Designing a minibinder against a bacterial acyltransferase

The target is a bacterial acyltransferase, or possibly one domain of it, and the binder is a 92-residue miniprotein. All structures here are computed, and each outcome is a model's assessment of the interface, with nothing measured.

Target sequence: MHFKTTNEIIVKRKLGHVGKNVDVRPHVFLSGTKNIFISDNVTIRHECSINAPSGKDTKEGKVYIEDNVLIAQYVIITSNLHQFKNPNIPVSNQSETAKTVRIKKGAWIGARAIILPGVTIGENSIVGAGAVVTKDVPPMAIVGGVPAKLLKYRDSGELE

Starting design: MITLEDINKNPIISATLNSEEEYNKFLEQLLDAIDSDEDSDSFEAPDYYKDEDGNEVLTIDFFISGSIKRLIAKKITEDGITTYETYFIKIQ

Structure prediction before any mutation:
């Protein structure tokens, strides 16, 4: 028997938004939680990491996970990275880049994929396992690799 | 009422709750205290297991004021009576 309401209370309190039927599995690490917005019917499987900037109401760097998104195990999603452009300052002392990540409805993110700042994952697209996504993924696309590249489109199975 | 000062000063906060309603109220009070820390912006989603007596246990880690604090909640049912033993402890 599980503590069925505890996780619901915590995610509703901590996140900027959480919709209905959201399943955040054990050991998912969430940072900058007021800048993370999860809609309806989302599953985030074990050991994922979702990182947004600290503080509420940031202008950029939100993470949006829309309806019916499935996120497999060990996925990293970050809207926030340290800058490194000034070689006279240690990376740890440079400001962070904050660029909104949006995972649009129906997308499927494969295990161990990495979604980098500023990326939009299009509706009903698939990100292959282990992919490093540095650029937007079109709707219905299947992408994979490091860096991720277009492999095909999902609805090509109906040639006739 | 649990405050952020209580959390930061006490390595262990514990409570025994005699119903799910009392447990949820305790959880809400704890979350109110945690949320008052503007730097408290991350957590790790709960892990679930059973202890050696078969009781359900929940653990969840919160990052508060540069520390890691763990909520441990144990749901105990004996003779049809359910209680919750809770601990909020500094682990790092």
């Amino acid at each position: 028997m599980h503590f069925k309401t505890t996780n619901e209370i915590i995610v509703k309190r901590k996140l900027g938004h959480v919709g209905k039927n959201v399943d955040v599995r054990p050991h998912v690490f969430l940072s900058g939680t007021k800048n993370i917005f999860i809609s309806d019917n989302v599953t985030i499987r074990h050991e994922c990491s979702i990182n947004a900037p600290s503080g509420k109401d940031t202008k950029e760097g939100k993470v949006y996970i829309e309806d019916n998104v499935l996120i497999a195990q060990y996925v990293i999603i970050t809207s926030n990275l340290h800058q490194f452009k000034n070689p006279n300052i240690p990376v740890s002392n440079q400001s962070e880049t904050a660029k909104t990540v949006r995972i649009k409805k129906g997308a499927w993110i494969g295990a161990r994929a990495i979604i980098l700042p500023g990326v939009t994952i299009g509706e009903n697209s698939i990100v292959g396992a282990g992919a490093v996504v540095t650029k937007d993924v079109p709707p219905m696309a299947i992408v994979g690799g490091v860096p991720a590249k277009l492999l095909k489109y999902r609805d090509s199975g109906e040639l006739e | 009422m649990i405050t952020l000062e209580d959390i930061n000063k006490n390595p262990i906060i514990s409570a025994t709750l005699n119903s799910e309603e009392e447990y949820n109220k305790f959880l809400e009070q704890l979350l109110d205290a945690i949320d008052s820390d503007e730097d408290s912006d991350s957590f790790e989603a709960p892990d679930y297991y059973k202890d050696e007596d078969g009781n359900e246990v929940l653990t969840i880690d919160f990052f508060i004021s540069g520390s890691i604090k763990r909520l441990i909640a144990k749901k105990i049912t004996e003779d049809g009576i359910t209680t919750y033993e809770t601990y909020f402890i500094k682990i790092q």

The binder's second helix lies along the target helix spanning T5 to K14, while its second strand pairs with the target strand spanning H27 to S31. Later strands gather around target F3. Below, target residues are always marked as such, and all others belong to the binder. Each candidate is built on the best design so far and compared with it.

1. Y23H changes a helix residue touching target F3 and T6, S42A a strand residue against target F29 and S31, and P46R a loop residue against target N7. Do they reduce the binder's hold? Prediction: yes, the hold is reduced. A42 keeps both neighbors, but H23 leaves target F3, and R46 trades its packing for a backbone hydrogen bond to target H27. A45 also slips off target V28, so looser nonpolar packing may be responsible.

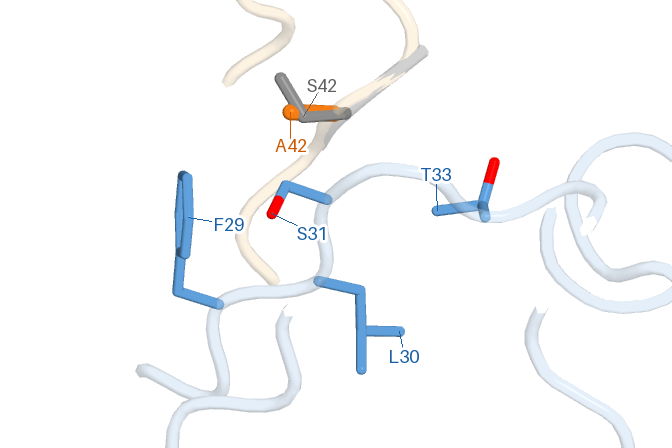
S42A beside target F29, L30, S31 and T33, with the old side chain gray, the new one orange and the target blue. The close-ups each come from a single predicted structure, whose polar contacts are dashed; the description keeps to bonds found in a majority of the models.

2. E28W removes a salt bridge to target R13, D41Q alters a loop residue bonded to target G32, T33 and S54, and S42L enlarges the side chain by target F29 and S31. Does this candidate gain or lose affinity? Prediction: it loses a great deal. The model cannot place the binder reliably. Added bulk may crowd the interface, but there are no contacts to check.

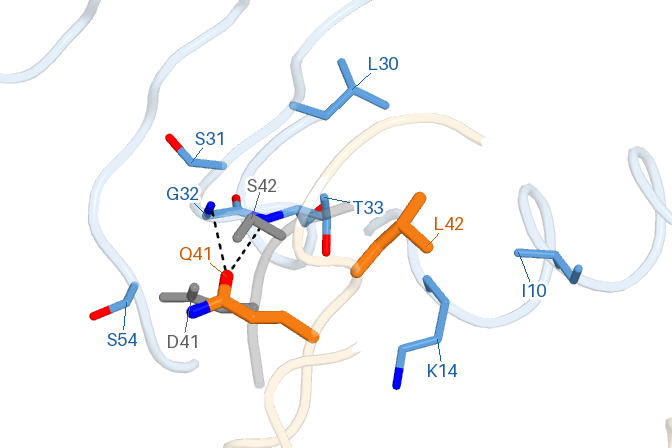
D41Q and S42L near target L30 to T33 and S54.

3. L31F enlarges a helix residue against target I10 and R13, E44R reverses a charge hydrogen-bonded to target H27, and P46R again replaces the proline by target N7. Would the binder bind any differently? Prediction: yes, more weakly. F31 additionally reaches target T6 and R46 bonds to the backbone of target K4, but R44 lacks the hydrogen bond and L27 leaves target I9. The larger ring may disturb how the helices fit.

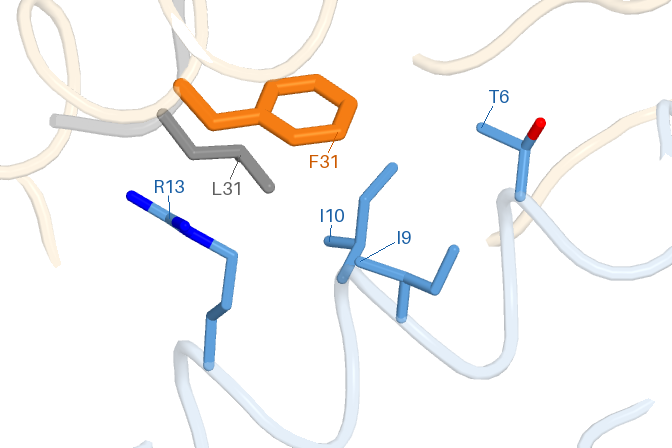
L31F among target T6, I9, I10 and R13.

4. E28K reverses the charge paired with target R13, E44Y puts a ring beside target H27, and K50L changes a residue with no lasting target contact. Should we expect binding to stay intact or change? Prediction: it stays about intact. K28 only grazes target R13, while Y44 gives up the hydrogen bond and rests on target H27 and F29. Either the lost polar contacts are dispensable or the new packing offsets them.

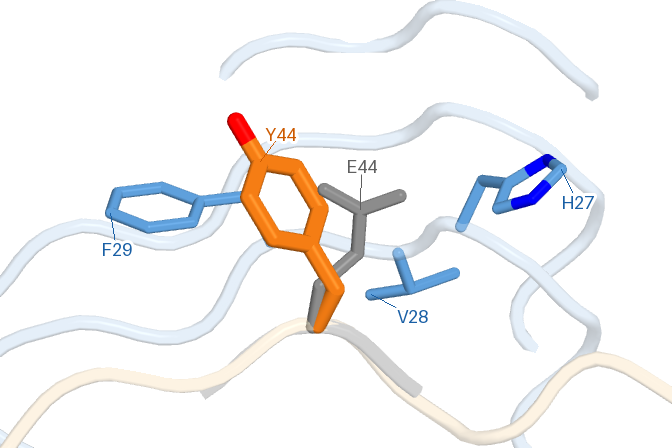
E44Y beside target H27, V28 and F29.

5. D32E lengthens a partner of target R13, and Y48H changes the ring against target F3 and P26. F43S shrinks a residue nestled among target I10, V11, K14, L15, L30 and T33. Is the interaction weakened? Prediction: yes, severely, and no dependable binding arrangement emerges. Serine cannot fill that largely nonpolar pocket, making F43S the likeliest cause, though it is not tested alone.

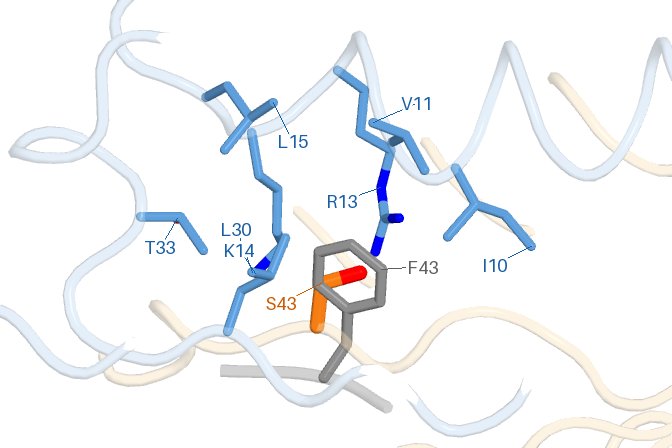
F43S amid target I10, V11, K14, L15, L30 and T33.

6. L31E puts a charge against target I10 and R13, F43I removes the ring from the pocket, and Y84F drops a hydroxyl near target F3. Does the hold loosen? Prediction: yes, greatly. F84 keeps its contact, but I43 packs only against target K14 and L30, E31 leaves target I10, and E28 and D35 lose their salt bridges to target R13. Both the underfilled pocket and the extra negative charge could contribute.

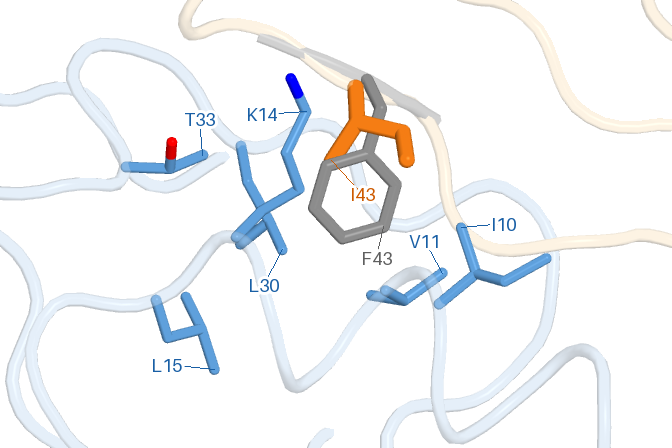
F43I facing target I10, V11, K14, L15, L30 and T33.

7. N8L changes a first-helix residue with no stable target contact, N24L a second-helix residue against target I9, and F63Y a strand residue against target F29. Is affinity gained or lost? Prediction: it is gained, and all three replacements carry forward. L8 still has no regular partner, L24 brushes target T5 and I9, and Y63 stays on target F29. These contacts do not explain the gain.

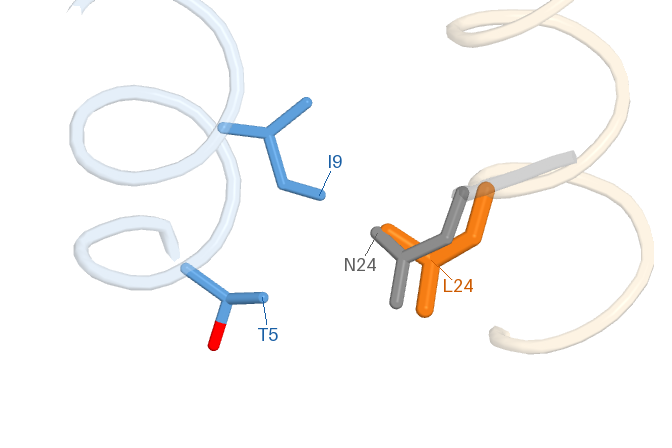
N24L near target T5 and I9.

8. F43Y adds a hydroxyl to the pocket ring, Y48F removes one beside target F3 and P26, and E56L replaces a charged strand residue now resting on target F3. Would binding differ? Prediction: yes, it is stronger, and these replacements are kept. Y43 retains its backbone bond to target L30 but leaves target V11 and L15, and F48 leaves target P26. L56 spreads across target M1, H2 and F3, and this wider coverage of the chain's start may help.

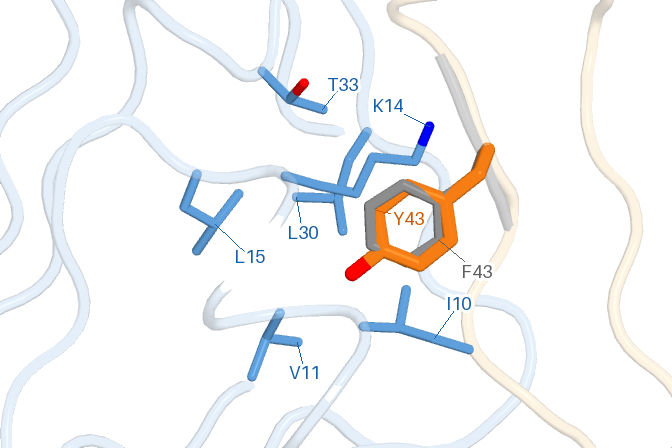
F43Y with target I10, V11, K14, L15, L30 and T33.

9. S42A trims the residue by target F29 and S31, F48E swaps a ring on target F3 for an acid, and L58F enlarges a strand residue against target F3 and T6. Does binding stay intact or change? Prediction: it changes for the better, and this becomes the best design so far. A42 keeps its neighbors. E48 lies along target M1 to F3 and hydrogen-bonds to the backbone of target H2 and F3, while F58 also reaches target I10. Securing the chain's start and filling space beside the helix could both help.

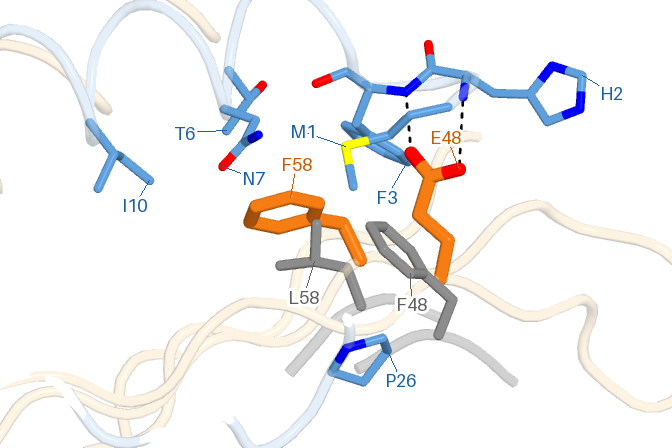
F48E and L58F near target M1, H2, F3, T6 and I10.

10. D47H changes a strand residue against target P26, E48L removes the acid bonded to the target backbone, and I60S shrinks a strand residue on target I10. Does the interaction weaken? Prediction: yes, sharply. H47 hydrogen-bonds to target H27, but L48 touches only target F3, S60 loses contact, and Y43 no longer packs on target L30. A gap beside target I10 is a plausible cause, perhaps compounded by the lost backbone bonds.

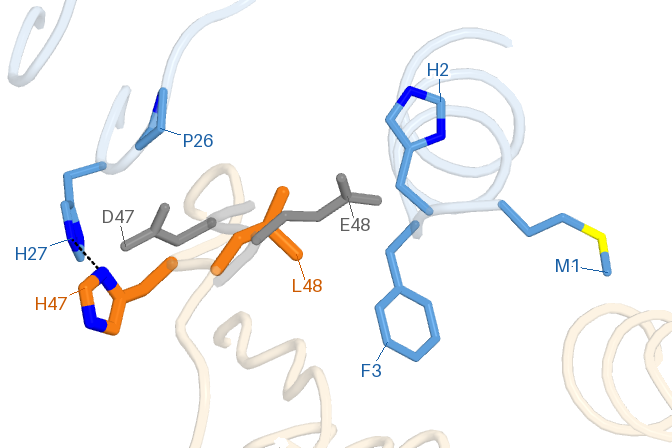
E48L and D47H near target M1, H2, F3, P26 and H27.

11. L24F and L31F enlarge helix residues touching target T5 and target I10 and R13, respectively. A45M lengthens a strand residue against target V24 and V28. Is the hold reduced? Prediction: yes, by a wide margin. Both rings reach target I9, which L27 leaves, and M45 extends to target V11 and P26. More contact need not mean a better fit, and these side chains may be too large for their spaces.

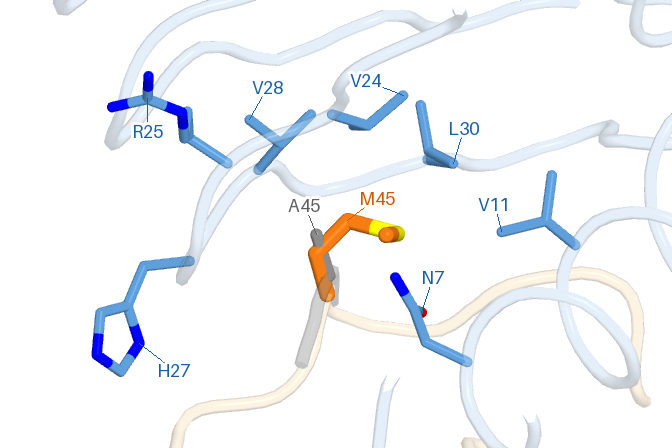
A45M among target V11, V24, H27 and V28.

12. Y43F restores the original ring by target K14, L30 and T33. E44I replaces an acid on target F29, and A73W enlarges a small strand residue on target F3. Does affinity rise or fall? Prediction: it falls steeply. F43 regains its broad pocket contacts and I44 touches target H27 and F29, but W73 meets target M1 instead of F3. Tryptophan may not fit there, though the lost hydroxyl could also matter.

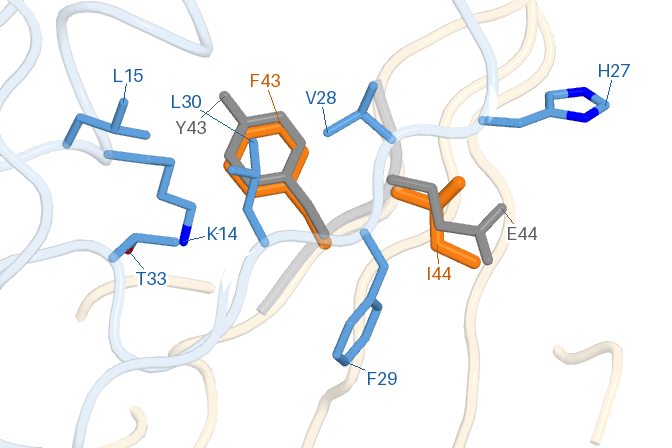
Y43F and E44I near target K14, L15, H27, F29, L30 and T33.

13. D41H alters the loop residue backbone-bonded to target G32 and T33. P46Y replaces a proline grazing target M1, N7 and P26, and E48Y replaces the acid along target M1 to F3. Would binding be any different? Prediction: yes, much weaker. H41 keeps the backbone bonds and Y46 packs on target N7 and P26, while Y48 hardly meets target H2 and F3. Losing proline's rigidity at the end of the paired strand may be part of the cost.

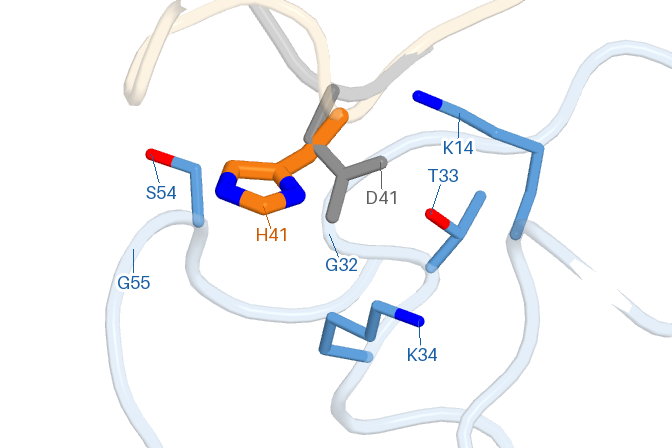
D41H near target G32, T33 and S54.

14. A42S, E48Y and L56E restore starting residues at positions touching target F29 and S31, target M1 to F3, and target H2, respectively. Should binding stay intact or change? Prediction: it stays essentially intact. S42 keeps its neighbors, Y48 rests on target F3 without the backbone bonds, and E56 touches target H2 and F3. This suggests that E48's bonds are not essential, and points indirectly to F58 and Y43 as sources of the earlier gains.

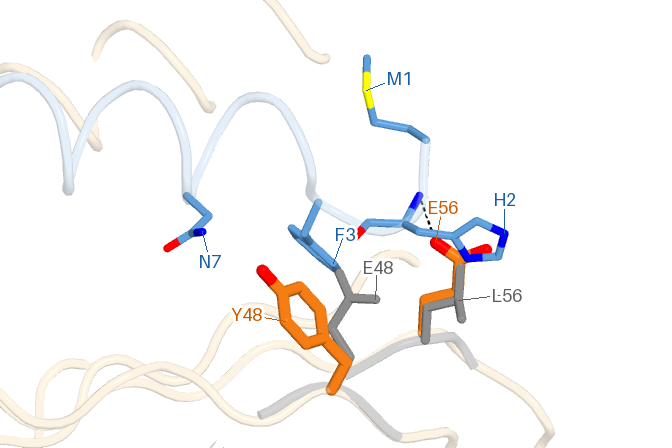
E48Y and L56E beside target M1, H2 and F3.

15. L31K puts a positive charge against target I10 and R13, D35E lengthens the partner of target R13 and K14, and A45G removes the methyl against target V24 and V28. Do they weaken the interaction? Prediction: yes, drastically, leaving the binder's position uncertain. Lysine may repel target R13, and glycine may loosen the strand pairing, but neither idea can be checked.

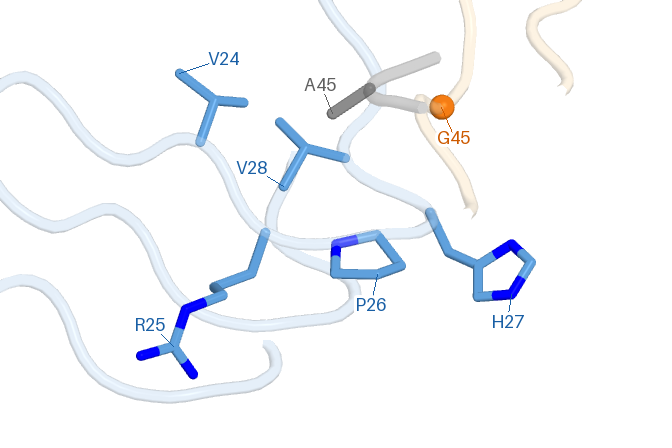
A45G beside target V24 to V28.

16. Y23F removes the hydroxyl bonded to target T6, Y43F removes the one on the pocket ring, and I60V shortens the residue on target I10. Does the hold slacken? Prediction: yes, it does. F23 packs on target F3 and T6 without the hydrogen bond, F43 touches more of the pocket, and V60 still meets target I10. Both returns to F43 accompany losses, hinting that tyrosine is preferred, though the contacts do not show why.

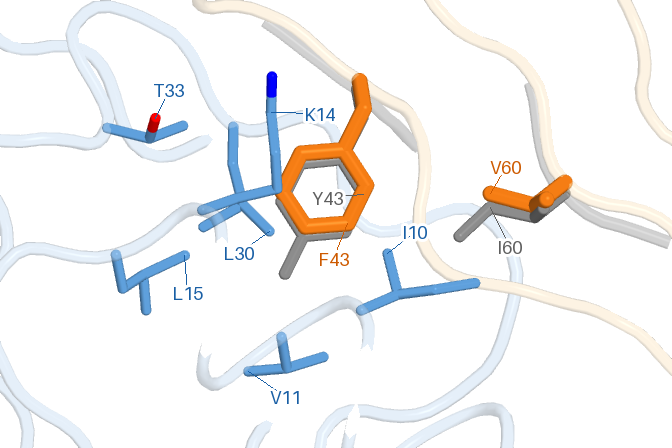
Y43F and I60V near target I10, V11, K14, L15, L30 and T33.

17. P46T replaces the proline grazing target M1, N7 and P26. V57A trims a strand residue just brushing target F3, and F62M removes a strand ring against target I10 and K14. Is affinity gained or lost? Prediction: much is lost. T46 touches target H27, A57 and M62 have no lasting contact, and D35 loses its salt bridge to target K14. A more flexible loop and poorer support for the target helix are both possible causes.

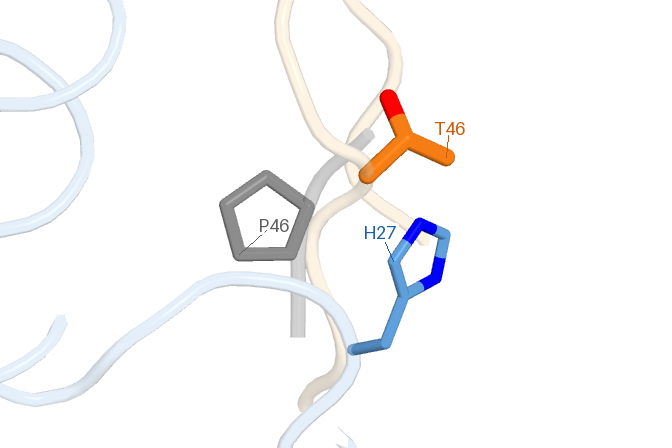
P46T near target H27, with the old binder laid onto the new pose.

The best design overall is candidate 9, predicted to bind far better than the start, with a confidently modelled interface. Its net replacements are N8L, N24L, S42A, F43Y, Y48E, E56L, L58F and F63Y.

Final design: MITLEDILKNPIISATLNSEEEYLKFLEQLLDAIDSDEDSDAYEAPDEYKDEDGNLVFTIDFYISGSIKRLIAKKITEDGITTYETYFIKIQ

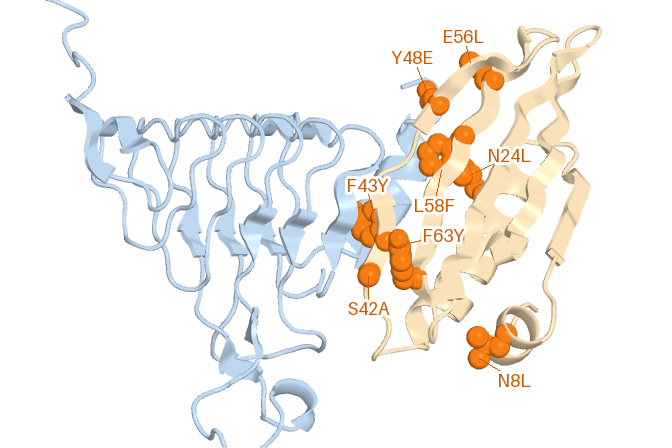
The final complex, with the target pale blue, the binder pale orange and side chains that differ from the start as orange spheres.

What does this target want from a binder? Because replacements always come in groups, each preference is an inference. The predictions favor a strand paired with the target's backbone, carrying an aromatic ring at 43, preferably tyrosine, a small residue at 42 and alanine at 45, followed by proline at 46. They favor nonpolar cover for target F3, T6 and I10, supplied by L31, F58, I60 and F62, with A73 kept small. Acids at 32 and 35 face target R13 and K14, and Y23 hydrogen-bonds to target T6. Positions 28, 44, 48 and 56 appear more forgiving.

The predictions argue against a charge or a ring at 31, a smaller side chain at 43 or 60, replacing P46, and added bulk at 42, 45 or 73, even where that bulk touches more of the target.